# A minibinder against PTS sugar transporter subunit IIA

An arginine, with its long carbon stem and positively charged tip, marks the end of a helix on PTS sugar transporter subunit IIA from Lactococcus formosensis. An 83-residue helical minibinder is modelled against this site. All structures and binding effects described here come from computation, and none has been measured.

Target sequence: MIACIVTGHGGFSLGLKDALEMIAGPQELFEAIPFTKDEKVEAFELKLAEAVKNLTEQADGLLIFTDLKGGTPFKIAMPHAIRQENTIVLTGTNLPALIESIGSRLMTDNVENLAHALRISPECQLEVVQLDTAQEEVIDSGGI

Starting binder: SNEEIRKILRVMIRKIAKQLGDEEDFEILIDAALMEAKLMAREEDNEDIKEFLRMLKEIYKYVGKDDEKMREAFRRLRDRFMN

The arginine is the target's Arg83. Before it, the helix presents the nonpolar Phe74, Met78, Pro79 and Ile82, and after it comes a loop carrying Gln84 and Glu85. The binder's first helix lies against the helix end and the loop, while its second covers the nonpolar patch. Each candidate adds mutations to the best design so far and is compared with it.

## 1. V11D, K15R and D25I

Binder Val11 rests against target Arg83, Gln84 and Glu85, and binder Asp25 grazes target Lys69. The binder's Lys15 hydrogen-bonds to the target backbone at Ala81, Gln84, Glu85 and Thr87, while leaning on Ile82 and Glu85. The candidate is predicted to bind far worse, and no reliable complex emerges. An aspartate near target Glu85 or a disturbed backbone network could be responsible, but the mutations cannot be separated here.

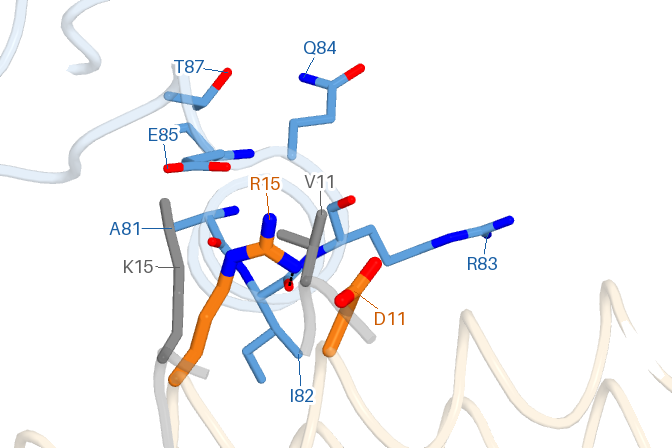
K15R and V11D beside the target's Ala81 to Glu85 and Thr87, with old side chains gray, new ones orange and target residues blue. In every panel, a dashed line is a polar contact in that particular model; some don't hold up in repeat predictions, and the text doesn't count them.

## 2. A37S

Ala37, in the binder's second helix, has no lasting contact with the target. With serine there, the design is predicted to bind far worse, and its placement becomes uncertain. The contacts offer no explanation, though serine's weaker preference for helices may unsettle the binder itself.

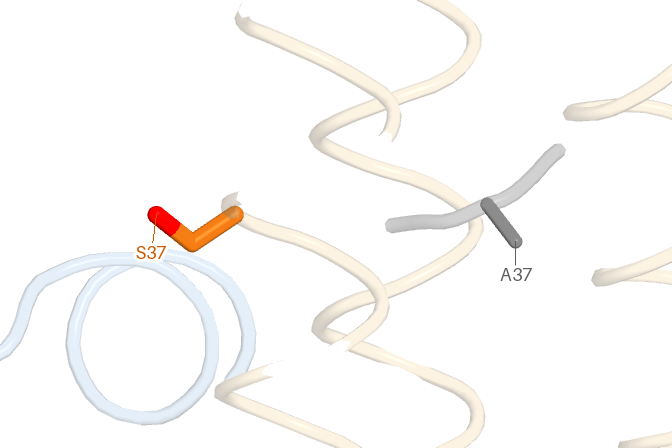
A37S laid onto the earlier design's pose, with no target residue near enough to draw.

## 3. A33K

Binder Ala33 only brushes target Ile82. The lysine variant is predicted to bind far worse and finds no convincing position on the target. There may be too little room for a long, charged side chain so near the target helix.

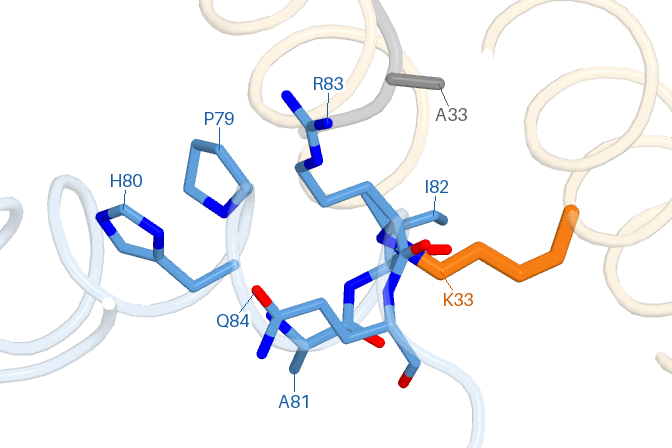
A33K laid onto the earlier design's pose, beside target residues Pro79 to Gln84.

## 4. L29A

Leu29, in the binder's second helix, presses against target Ile82. Shortened to alanine, it gives a candidate that is predicted to bind better and becomes the best design so far. Ala29 hardly reaches Ile82, so the gain does not come from added contact here. The smaller side chain may let neighbouring residues settle more comfortably around the target helix.

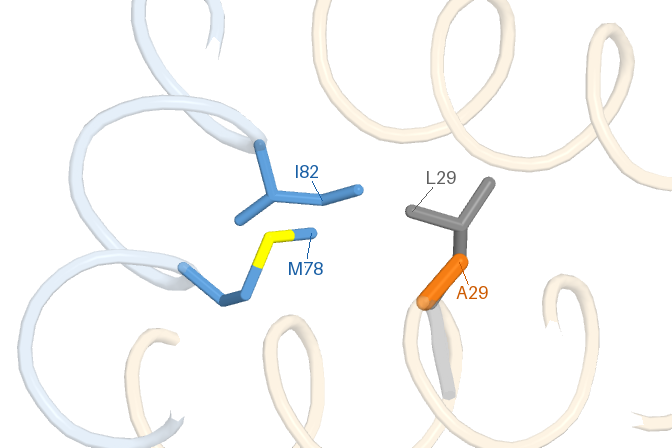
L29A beside target Met78 and Ile82.

## 5. K15R

This mutation alone alters binder Lys15, which bonds to the backbone where the target helix turns into the loop. The candidate is predicted to bind far worse. Arginine keeps the bonds to target Gln84, Glu85 and Thr87 but loses the one to Ala81, while binder Met35 picks up target Lys75. A helix end exposes carbonyl oxygens, and lysine's compact ammonium group probably fits among them better than a broad, flat guanidinium of the same charge.

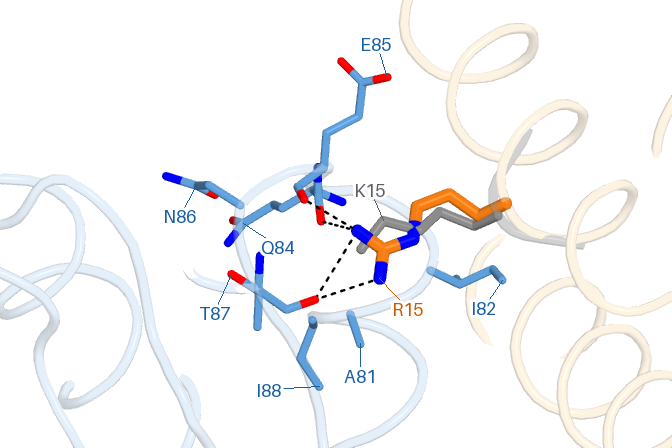
K15R beside target Ala81, Ile82 and Gln84 to Ile88.

## 6. R14F

Binder Arg14 forms a salt bridge with target Glu85. With phenylalanine in its place, the design is predicted to bind worse. The ring makes no persistent contact with the target, so the likely cost is a charge pair lost with nothing in return.

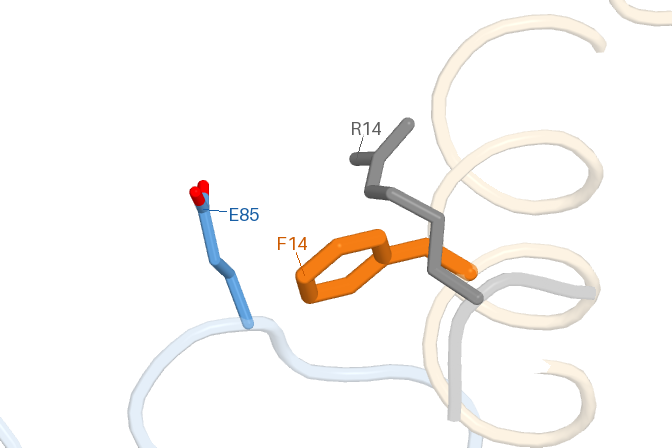
R14F beside target Glu85.

## 7. D25Q, N46S and R54E

In the best design so far, binder Asp25 pairs with target Lys69, while Asn46 in a binder loop and Arg54 in the third helix make no regular target contact. Together the mutations are predicted to bind better, and all three are carried forward. None of the new residues steadily touches the target. The salt bridge disappears, and target Ile82 trades contact with binder Ile16 for contact with binder Glu36. That bridge appears dispensable, but no single mutation can take the credit.

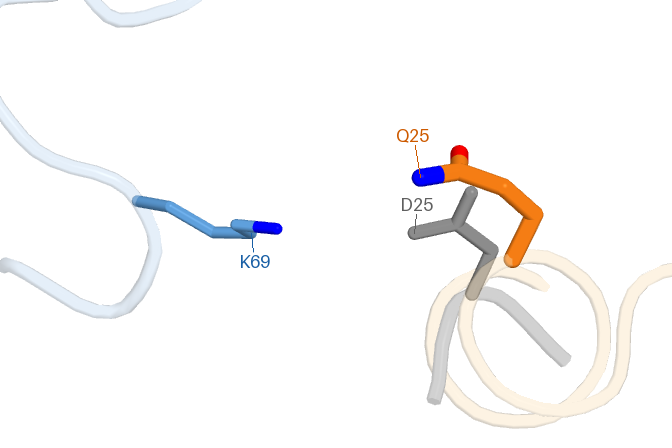
D25Q beside target Lys69.

## 8. Q25E, A29L and E68G

Binder Gln25 and Glu68 make no sustained target contact, and binder Ala29 skims target Ile82. This combination is predicted to bind worse. Glu25 forms a salt bridge with target Lys69 and Leu29 again meets Ile82, while binder Glu36 loses touch with Ile82. The result agrees with the earlier preference for alanine at position 29, although glycine could also weaken the binder's fourth helix. Restored contacts do not guarantee a better prediction.

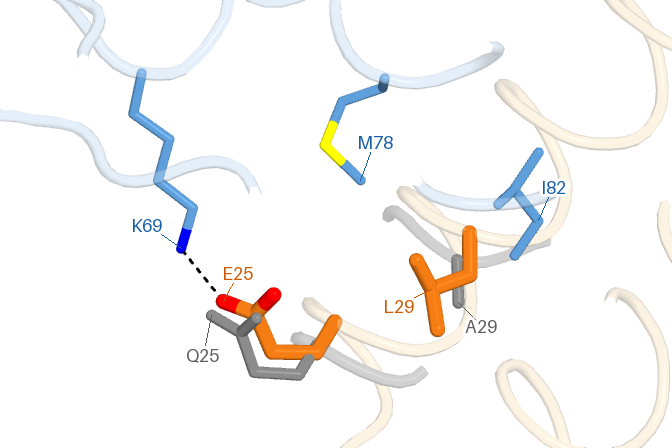
A29L and Q25E beside target Lys69, Met78 and Ile82.

## 9. K15R, E24D and E36R

Besides the backbone-binding Lys15, this candidate changes two acidic binder residues. Glu24 pairs with target Lys69, and Glu36 lies against target Pro79, Ile82 and Arg83, forming a salt bridge with the arginine. It is predicted to bind far worse, with no trustworthy binding arrangement. K15R is costly by itself, and Arg36 would probably add repulsion from Arg83. The effect of E24D remains unknown.

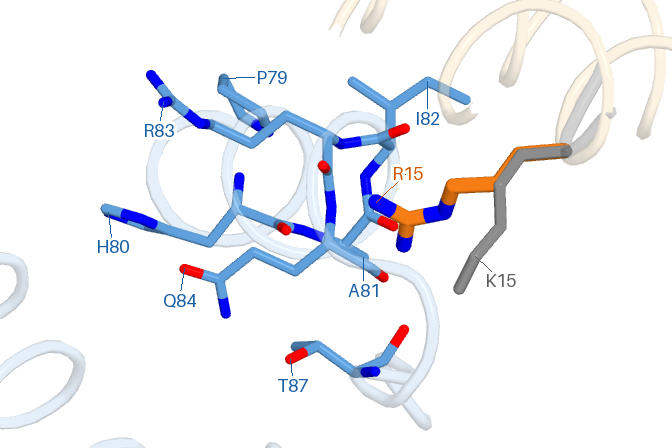
K15R laid onto the earlier design's pose, beside target Pro79 to Gln84 and Thr87.

## 10. A33E

Binder Ala33, in slight contact with target Ile82, now becomes glutamate. The design is predicted to bind far worse, and the complex cannot be modelled with confidence. Since both charges fare badly here, the likelier problem is bulk, or the cost of burying any charge beside Ile82.

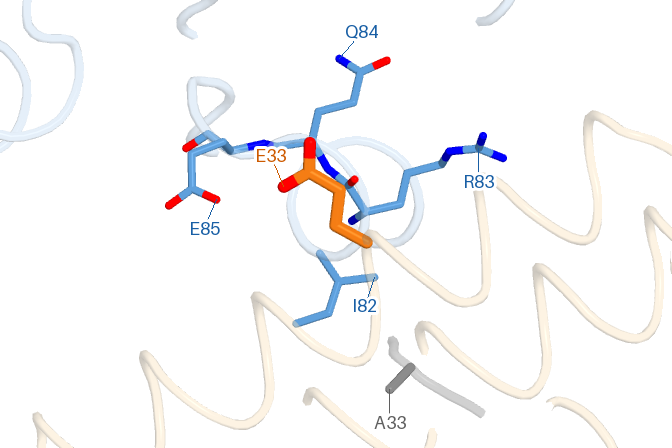
A33E laid onto the earlier design's pose, beside target Ile82 to Glu85.

## 11. I8E

Ile8, in the binder's first helix, lies against target Arg83. Glutamate at this position gives a candidate predicted to bind far worse, even though it forms a salt bridge with Arg83. Binder Met12 loses contact with that arginine and binder Glu36 with target Ile82, while binder Ile28 gains target Met78. Already paired with Glu36, the arginine seems to benefit more from nonpolar cover than from another acid.

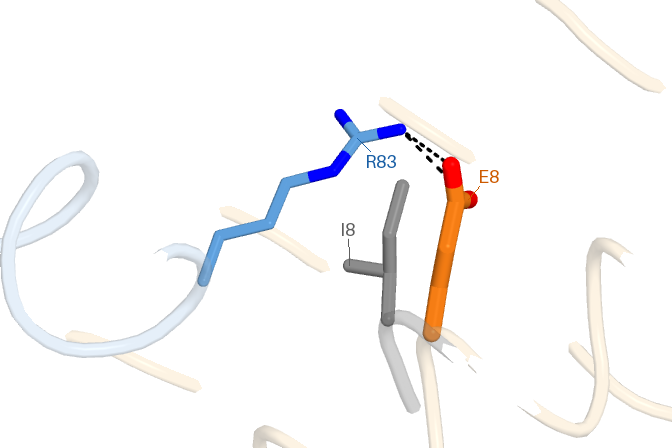
I8E beside target Arg83.

## 12. K15W

Tryptophan replaces binder Lys15 and its hydrogen bonds at the end of the target helix. The variant is predicted to bind far worse and has no well-defined place on the target. A bulky, neutral ring with a lone hydrogen-bond donor is unlikely to satisfy the clustered carbonyls.

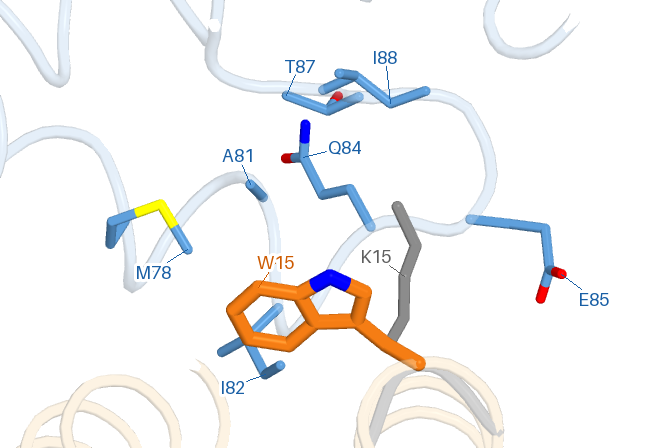
K15W laid onto the earlier design's pose, among target residues including Ala81, Ile82, Gln84, Glu85 and Thr87.

## 13. E36K

Binder Glu36 touches target Pro79 and Ile82 and pairs with target Arg83. With its charge reversed, the design is predicted to bind far worse, and no dependable complex forms in the model. Attraction to Arg83 presumably turns to repulsion, which also fits the candidate containing E36R.

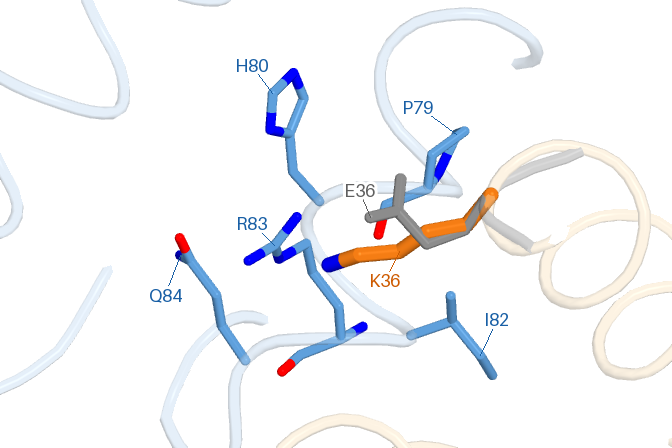
E36K laid onto the earlier design's pose, beside target Pro79, His80 and Ile82 to Gln84.

## 14. I8W, K15R and K18I

These mutations all fall in the binder's first helix, where Ile8 covers target Arg83, Lys15 bonds to the target backbone and Lys18 pairs with target Glu112. The candidate is predicted to bind far worse, leaving its orientation unresolved. K15R could account for that alone, so any cost of enlarging Ile8 or removing Lys18's charge is hidden.

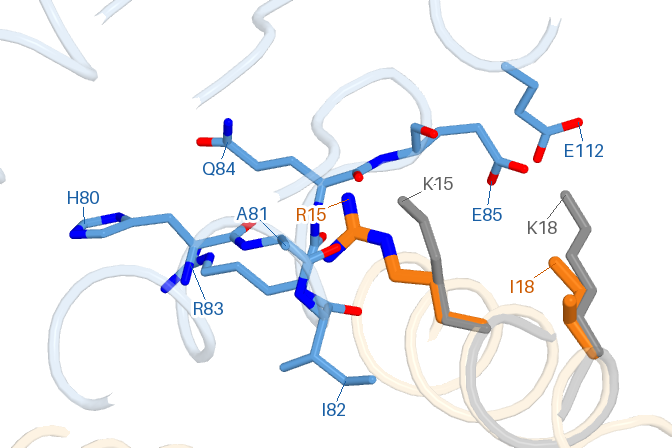
K15R and K18I laid onto the earlier design's pose, beside target His80 to Glu85 and Glu112.

## 15. K15H

Histidine takes the place of binder Lys15, whose tip bonds to target Ala81, Gln84, Glu85 and Thr87. This design is predicted to bind far worse. His15 bonds to the backbone of target Ala81 and Ile82 and still rests on Ile82, but the other bonds vanish, as does binder Glu36's contact with Ile82. Shorter and usually neutral, histidine apparently cannot serve the helix end and the loop together.

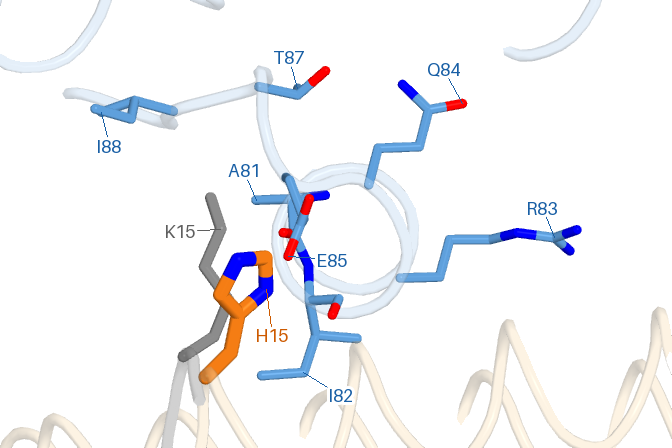
K15H beside target Ala81 to Glu85, Thr87 and Ile88.

## 16. M35D

Binder Met35 lies across target Lys75 and Pro79. The aspartate variant is predicted to bind about as well, and methionine is retained. Asp35 just grazes Pro79 and forms no salt bridge with Lys75, which suggests that the packing at this position contributes little.

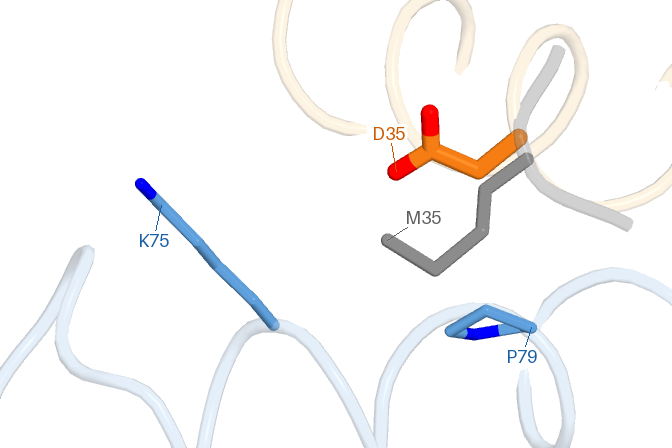
M35D beside target Lys75 and Pro79.

## 17. K15R, K18R and A32E

Binder Lys15 bonds to the target backbone, Lys18 pairs with target Glu112, and Ala32 nestles against target Met78 and Ile82. Changing all three yields a design predicted to bind far worse, without a credible docked structure. Glu32 would bring a charge onto a nonpolar patch, but K15R again prevents a separate verdict on the other mutations.

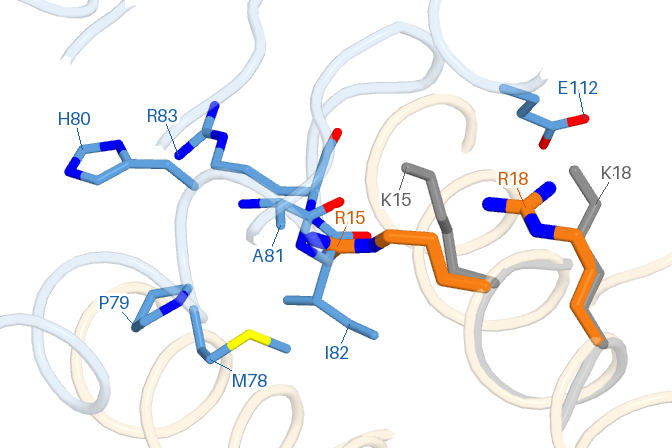
K15R and K18R laid onto the earlier design's pose, beside target Met78 to Arg83 and Glu112.

## 18. L39R

Leu39, in the binder's second helix, makes only glancing contact with target Glu45. The arginine variant is predicted to bind better and is kept. Arg39 sits close to the like-charged target Arg83, and binder Glu36 no longer packs against target Ile82, so the contacts do not explain the gain. Arginine may simply suit a partly exposed position better than leucine.

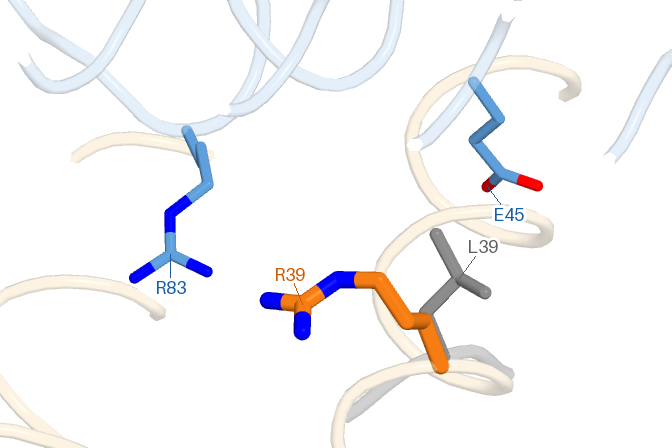
L39R beside target Glu45 and Arg83.

## The resulting design

The best design overall carries D25Q, L29A, L39R, N46S and R54E. It is predicted to bind far better than the starting binder, and its interface is modelled with confidence.

Final binder: SNEEIRKILRVMIRKIAKQLGDEEQFEIAIDAALMEAKRMAREEDSEDIKEFLEMLKEIYKYVGKDDEKMREAFRRLRDRFMN

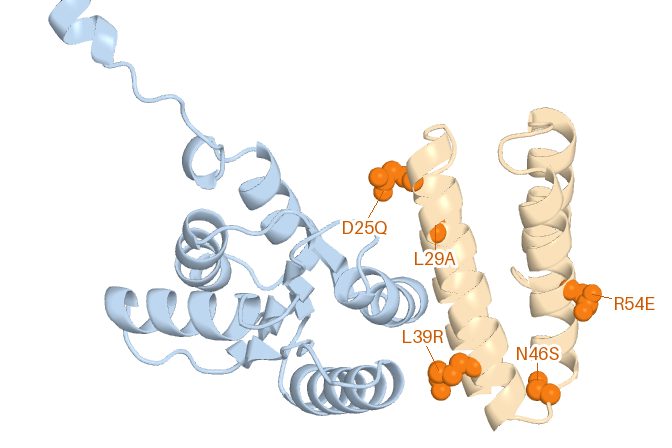
The whole final complex, with the target pale blue, the binder pale orange and side chains that differ from the start as orange spheres.

## What this target wants from a binder

The predictions favor, above all, lysine at binder position 15, bonded to the target backbone at Ala81, Gln84, Glu85 and Thr87. Arginine, histidine and tryptophan are all poor substitutes. Around target Arg83, they favor nonpolar cover from binder Ile8 and a salt bridge from binder Glu36, and at target Glu85 a positive partner in binder Arg14.

Binder Val11, Met12, Ile28 and Ala32 supply further packing, and binder Lys18 and Glu24 pair with target Glu112 and Lys69, though none is tested alone. Near target Ile82, the predictions favor alanine at binder positions 29 and 33. Position 35 tolerates aspartate, position 25 needs no salt bridge, and position 39 prefers arginine to leucine for reasons that remain unclear.

The changes predicted to weaken binding most, and so best avoided, are replacing the binder's Lys15 or placing an acid at 8, a positive charge at 36, a long charged side chain at 33 or serine at 37.